The binder covers a patch of an Enterococcus integron-associated effector binding protein where a helix, bearing both greasy and polar side chains, is flanked by several loops. All structures and outcomes here come from modelling, so they are plausible predictions that no experiment has checked.

Target: MDYYKKRIHDLAILGRLGRQQSDETSTWIQLLWFEFEQYLTELQPLFTQPLTEETVDCWGISSDQDTFLAPPEKEGLYLAGIQVKKGTVAPKGWTYWELPDQDYLVLKTNVLLVDQTVKEIFEVILPKEQVILTGAIQEFYAATDTPGELWLYCPIESSIELEKHHSTLLKR

Starting binder: MKDRFVKVGLKQKDGDDFAVKVMIDDDVFFVTVDKNNNVKEADVLFSPDGAEVTDEILEEIQEILSQ

The two are predicted to dock like this:
């Protein structure tokens, strides 16, 4: 499985905010993406190019209530959105998040294989690279990719450096 | 057709075909259609109760996409 490391700076997202439902049968993240699609054209005044699902890269950003760590066991947040310039003013109904500058392990997968890919990340790739997750795995959907393909952005830190610090890894 | 909660996503080009997400109640399917909206296949993307893609589901999806 091909993967690489990348540092990302100045990542700012405008999106539709969802909160984890207590009902385990809820499809709240999927509903949020349908909502995002429904309202995407409201962001058009912020861009010079037409906004469609075929022309815009999308981010699925997971957070707990305070940070971009993996959600606590019961209540998490998710933002279905697009990257904007840092400091963009959110229109009514939209949520603006800035993510911290962060190193990521990045790999491509698809919506049918995500669970298998995440398992390989935890069991094989992170140990091999001597890194640990420092936050939630973020999702990136490139407009130019085949439908159903996505990139997993796994926030990482060296496990050798972390022997000097205690850190918490969150799991999905 | 039963009273169902239905959402249909935007079609995305996939070679000579298209991919579209269809939600029926709590189940989300990843559906491949041709240029005439004929369903070629579907996969379960998310289903809390372990739905399977049956001939009945494919017929229901086809009916939904033909509206």

The binder meets this surface mostly with its strands. Its Phe5, Lys7, Lys21, Met23 and Val28 lie against Gln30, Leu31 and Phe34 of the target helix, while other strand residues reach the target loops around Thr27, Glu53, Val111 and Pro147. Each mutant is compared with the incumbent, the best design so far.

## Positions 7, 23 and 28

What happens with Lys7→Ile/Met23→Asn/Val28→Ile? The mutant scores far below the starting design, and the model cannot place it reliably. Originally, Lys7 rests on target Phe34, Val28 on Gln30, and Met23 on both of these and Leu31. Short, polar asparagine seems ill suited to that largely greasy spot, but any of the replacements could be responsible.

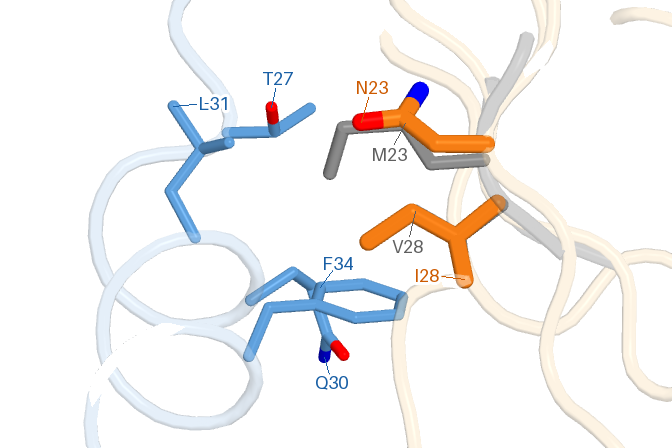
Met23→Asn and Val28→Ile laid onto the earlier pose near target Thr27, Gln30, Leu31 and Phe34, with old side chains gray, new ones orange and the target blue. The close-ups each come from a single predicted structure, whose polar contacts are dashed; the text follows the consensus of the predictions, so the two can differ.

## Positions 10, 23 and 26

How does Leu10→Arg/Met23→Val/Asp26→Ser fare? It is a large predicted loss, with no dependable docking. In the incumbent, the Leu10 backbone hydrogen-bonds to target Glu37, and Asp26 only grazes target Thr25 and Thr27. Valine keeps position 23 greasy but may lack methionine's reach, though its effect is not isolated.

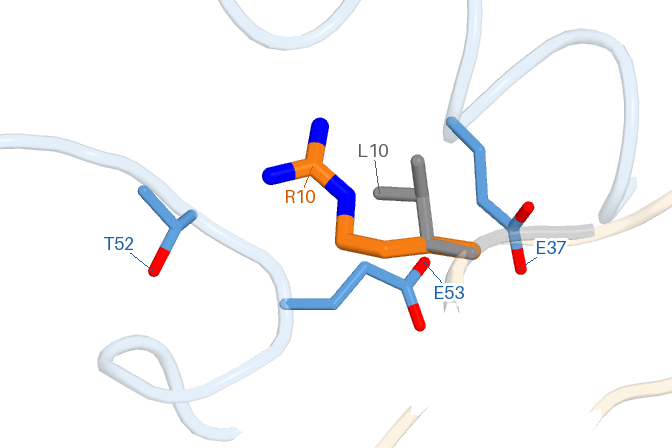
Leu10→Arg laid onto the earlier pose, beside target Glu37, Thr52 and Glu53.

## Position 21

Does it matter which positive side chain sits here, as in Lys21→Arg? The replacement is predicted to be helpful, and the mutant becomes the incumbent. Lysine simply lies against target Phe34. Arginine keeps that contact and adds a salt bridge to Glu37 and a hydrogen bond to Gln30. Its broad, charged tip probably suits a helix that offers an aromatic ring beside an acid.

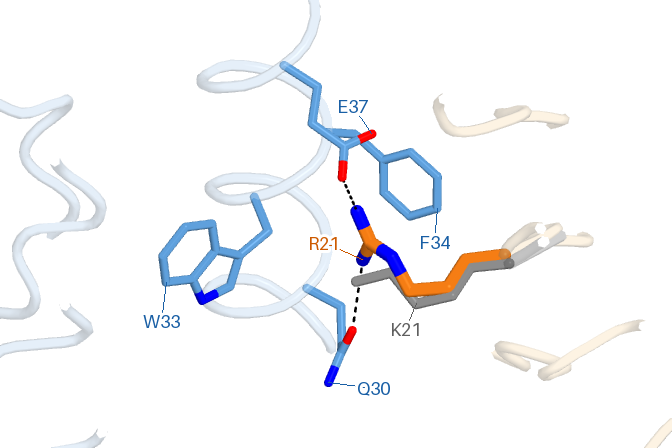
Lys21→Arg with target Gln30, Trp33, Phe34 and Glu37.

## Position 57

What does Ile57→Val do? It is predicted to be harmless, scoring about level with the incumbent, and is not kept. Neither side chain on this binder helix makes lasting contact with the target. Elsewhere, a hydrogen bond from binder Gln12 to target Glu53 disappears at no evident cost.

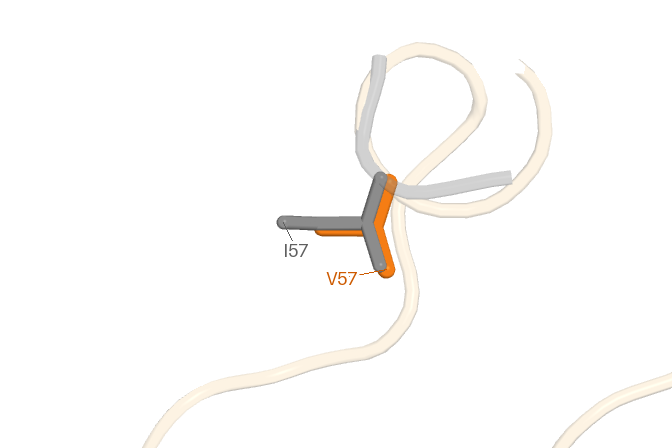
Ile57→Val, with no target residue close enough to be drawn.

## Positions 10, 26 and 43

And Leu10→Tyr/Asp26→Met/Asp43→Ser? Little change is expected, so the incumbent stays. Tyr10 retains the backbone bond to target Glu37 and the packing on Glu53, but loses leucine's packing on Glu37. Met26 settles against target Ser26 and Thr27, where aspartate hardly reaches, and Ser43 touches Leu112 as Asp43 does. Binder Gln12 again loses its bond to Glu53. These positions may be tolerant, or their effects may cancel.

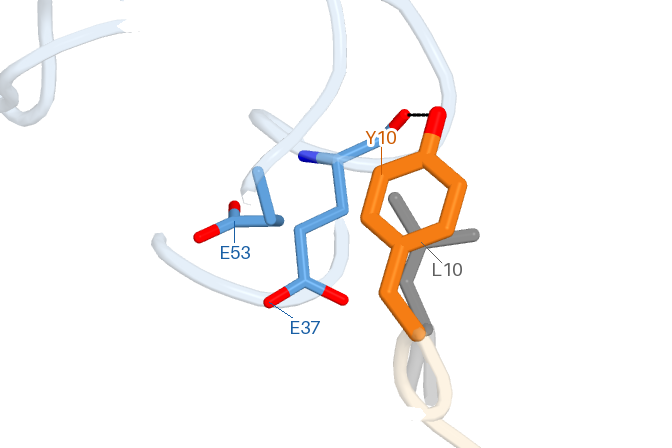
Leu10→Tyr next to target Glu37 and Glu53.

## Positions 10, 21 and 30

What follows from Leu10→Arg/Arg21→Met/Phe30→Met? The combination is expected to hurt badly, and no trustworthy complex emerges. Methionine cannot form Arg21's salt bridge to target Glu37, and binder Phe30 gives up the ring that lies on target Pro147 and Gly148. Either could matter, as could replacing the leucine that packs on Glu37 and Glu53.

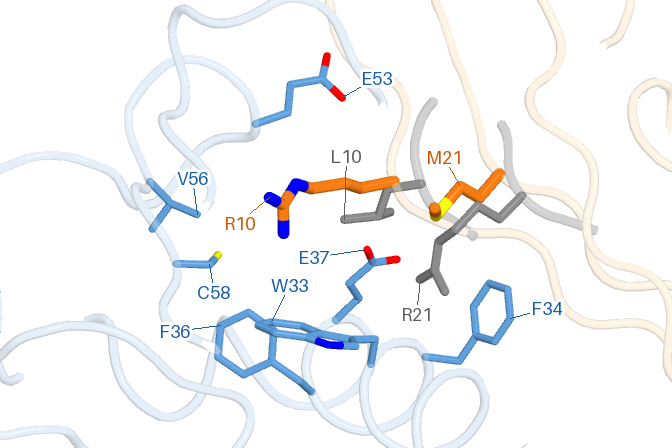
Arg21→Met and Leu10→Arg among target residues including Trp33, Phe34, Glu37 and Glu53.

## Positions 21, 23 and 36

Where does Arg21→Lys/Met23→Glu/Asn36→Asp lead? It scores far below the incumbent. The binder docks differently: Lys21 hydrogen-bonds to target Gln83, and Glu23 sits near the like charge of target Asp57. Position 36 stays clear of the target in both designs. Since lysine supports the original arrangement in the starting binder, the likelier cause is a charge replacing the methionine that covers Leu31 and Phe34.

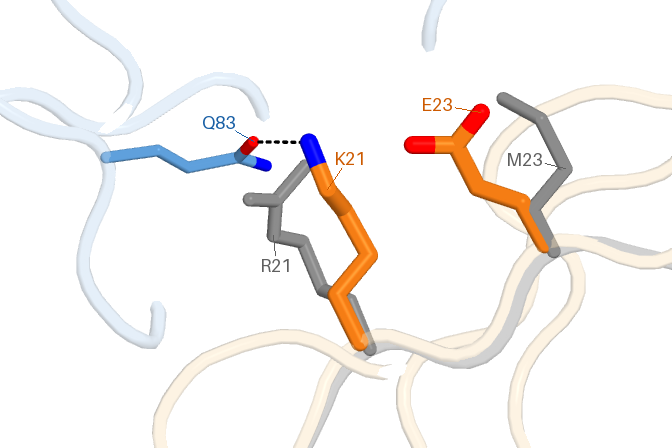
Arg21→Lys and Met23→Glu, with the old binder laid onto the new pose and target Gln83 drawn.

## Position 46

What about exchanging one ring for another, Phe46→His? This is a predicted gain, and it joins Arg21 in the incumbent. Phenylalanine rests on target Ser26, Thr27 and Gln30, all polar, yet its ring cannot hydrogen-bond with them. Histidine preserves the packing and bonds to Ser26 and Thr27, including the Thr27 backbone, which plausibly explains the gain. Binder Pro48 also comes into contact with target Thr25.

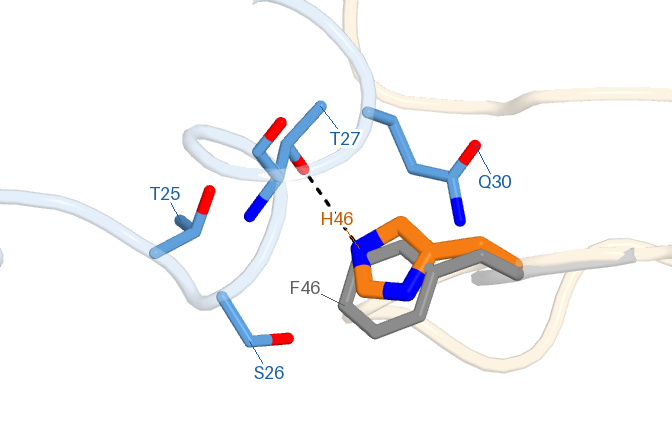
Phe46→His with target Thr25, Ser26, Thr27 and Gln30.

## Positions 10, 21 and 43

How does Leu10→Asn/Arg21→Met/Asp43→Glu compare? It is predicted to be very harmful, and its placement is uncertain. The incumbent's Leu10 packs on target Glu37 and Glu53, and its Asp43 on Leu112. Arg21's salt bridge to Glu37 is once more removed, making it a suspect, although Met21 again arrives in company.

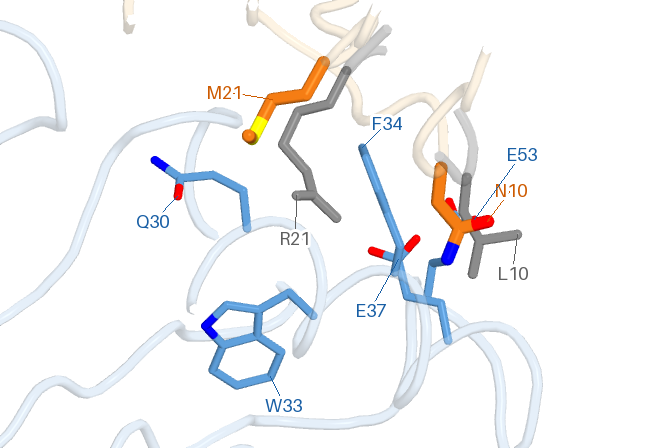
Leu10→Asn and Arg21→Met near target Gln30, Trp33, Phe34, Glu37 and Glu53.

## Position 43

What is the effect of Asp43→Tyr alone? The mutant scores below the incumbent. Tyrosine touches target Leu112 just as aspartate does, so the larger ring finds no new partner. Elsewhere, binder His46 gains a bond to the target's Ser26 backbone, while the backbone of binder Lys13 loses one to Glu54. The binder may shift a little, but these contacts do not clearly explain the loss.

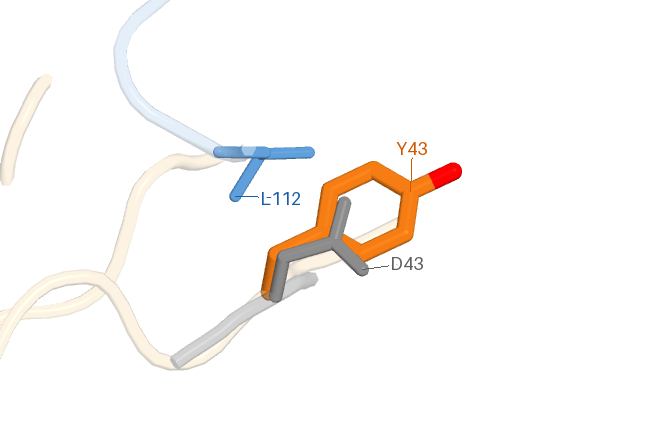
Asp43→Tyr beside target Leu112.

## Positions 13, 43 and 45

What comes of Lys13→Ala/Asp43→Asn/Leu45→Phe? A large loss is predicted. Yet Ala13 keeps the backbone bond to target Glu54, Asn43 still touches Leu112, and Phe45 adds Gln30 to leucine's contact with Val111. The contacts offer no clear cause, and they show that touching more of the target need not improve a design.

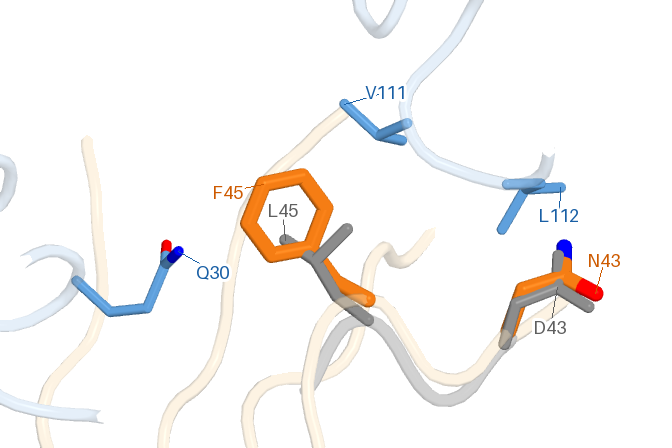
Leu45→Phe and Asp43→Asn with target Gln30, Val111 and Leu112.

## Positions 12, 39 and 45

How about Gln12→Arg/Val39→Ile/Leu45→Thr? The mutant scores above the incumbent and takes its place, carrying all three replacements forward. Arg12 keeps glutamine's packing on target Glu53 and Pro147 and adds hydrogen bonds to the backbone of Ala143 and Asp145, a natural role for a long donor side chain. The smaller Thr45 still touches Val111, and position 39 remains away from the target. Binder His46 gains a bond to target Gln30, while Pro48 leaves Thr25. Arg12 is a tempting explanation, but the credit belongs to the set.

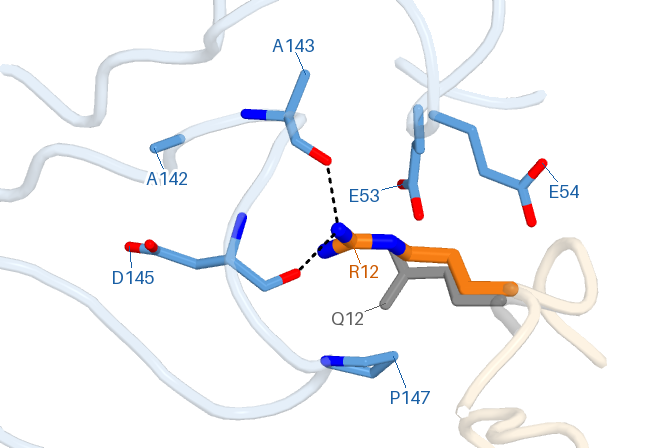
Gln12→Arg with target Glu53, Glu54, Ala142, Ala143, Asp145 and Pro147.

## Positions 7, 9 and 23

What should we expect of Lys7→Arg/Gly9→Leu/Met23→Leu? It is predicted to hurt severely, leaving no convincing docked structure. In the incumbent, Lys7 and Met23 both lie on target Phe34, and Gly9 just brushes Phe34 and Glu37. A leucine at position 9 might crowd the helix or distort the binder loop, and branched Leu23 might fit less well than flexible methionine. This mutant cannot separate those causes.

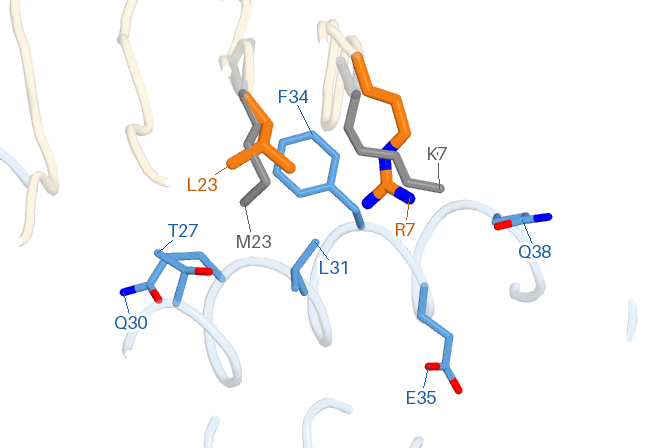
Lys7→Arg and Met23→Leu laid onto the earlier pose, near target residues including Gln30, Leu31, Phe34 and Glu35.

## Position 13

Does Lys13→Arg make a difference? It scores about the same as the incumbent and is set aside. Both residues bond to target Glu54 through their backbone, and arginine adds a salt bridge to it. A charge pair on a target loop may gain little over contact with water, so a new salt bridge does not guarantee a benefit.

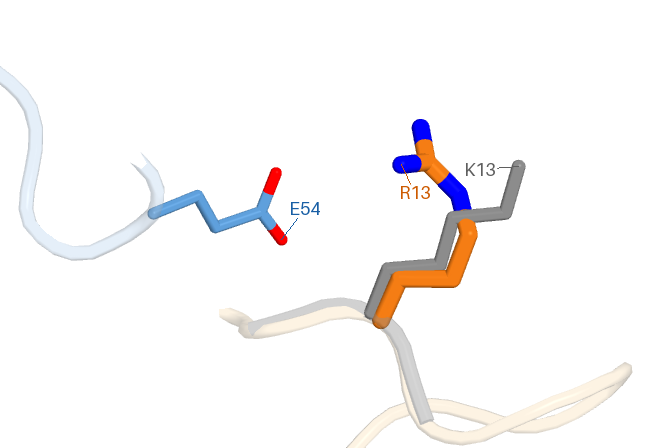
Lys13→Arg next to target Glu54.

## Position 23

What does Met23→Phe do by itself? It is predicted to be very harmful, and the model finds no reliable placement. Methionine fits against target Gln30, Leu31 and Phe34 together, and here its replacement alone accounts for the loss. Greasiness is evidently not enough. A slender, flexible, uncharged chain may be needed, which would also fit the mutants carrying asparagine, valine, glutamate or leucine here.

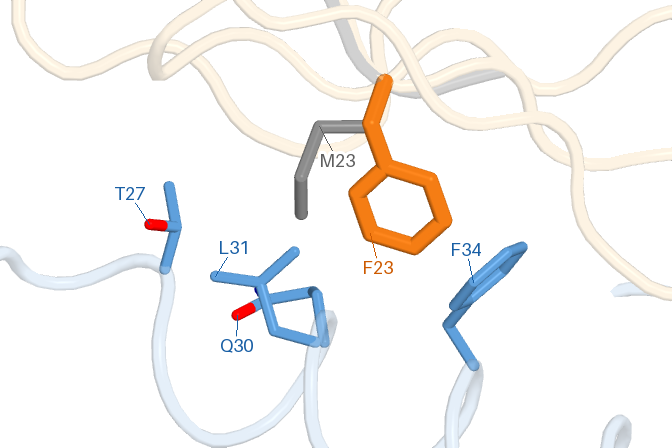
Met23→Phe with target Thr27, Gln30, Leu31 and Phe34.

## Position 45

And what of Thr45→Phe? It brings a large predicted loss. The ring keeps threonine's contact with target Val111 and reaches Gln30, but binder His46 loses its bond to Gln30 and binder Phe30 loses its packing on Val111. The bulk probably displaces useful neighbours, which may also contribute to the earlier Phe45 mutant's result. Leucine and threonine, both smaller, are accommodated.

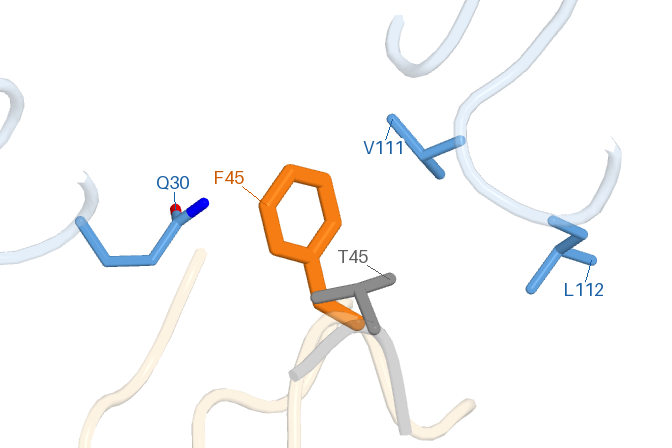
Thr45→Phe with target Gln30, Val111 and Leu112.

## Positions 10, 28 and 30

How does Leu10→Met/Val28→Phe/Phe30→Tyr turn out? It scores far below the incumbent and cannot be docked with confidence. The incumbent's Leu10 lies on target Glu37, its Val28 on Gln30, and its Phe30 on Val111, Pro147 and Gly148. A new ring at 28 or an added hydroxyl at 30 could overfill these spaces, but neither is tested alone.

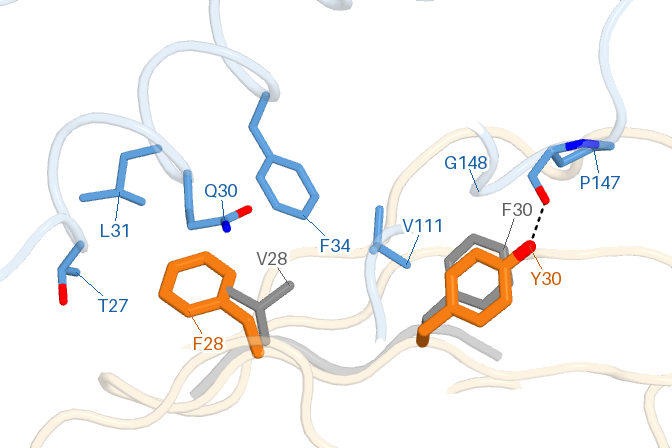
Phe30→Tyr and Val28→Phe among target residues including Gln30, Val111, Pro147 and Gly148.

## What the target wants

The best design carries Gln12→Arg/Lys21→Arg/Val39→Ile/Leu45→Thr/Phe46→His. It scores far above the start, and its interface is modelled with confidence.

Final binder: MKDRFVKVGLKRKDGDDFAVRVMIDDDVFFVTVDKNNNIKEADVTHSPDGAEVTDEILEEIQEILSQ

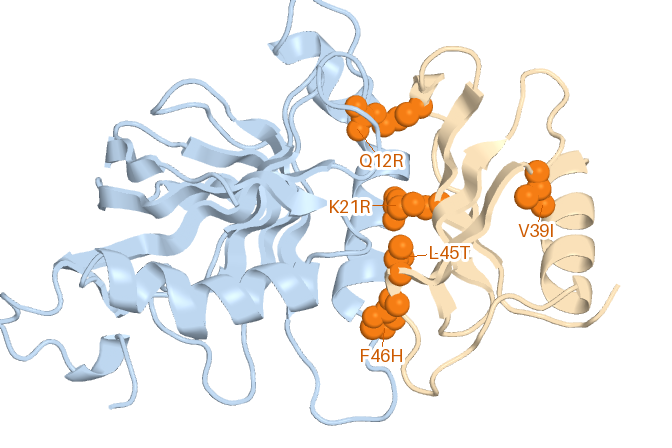
The whole final complex, with the target pale blue, the binder pale orange and the side chains that differ from the start as orange spheres.

At the target helix, the predictions favor methionine at binder position 23, against Gln30, Leu31 and Phe34, and arginine at 21, lying on Phe34 and pairing with Glu37. Binder Phe5, Lys7 and Val28 complete this patch, though none is varied alone.

At the target loops, they favor a ring that can hydrogen-bond, histidine, at binder position 46, beside Ser26, Thr27 and Gln30. With less certainty, they support arginine at 12, reaching the backbone of Ala143 and Asp145, a modest side chain at 45 against Val111, and phenylalanine retained at 30 over Pro147 and Gly148. Binder positions 10 and 13 hydrogen-bond to target Glu37 and Glu54 through their backbones and appear to allow some side-chain variety.

The predictions argue against large aromatic rings at binder positions 23, 43 and 45. They also suggest caution with any other substitute for Met23, and with removing the positive charge at 21.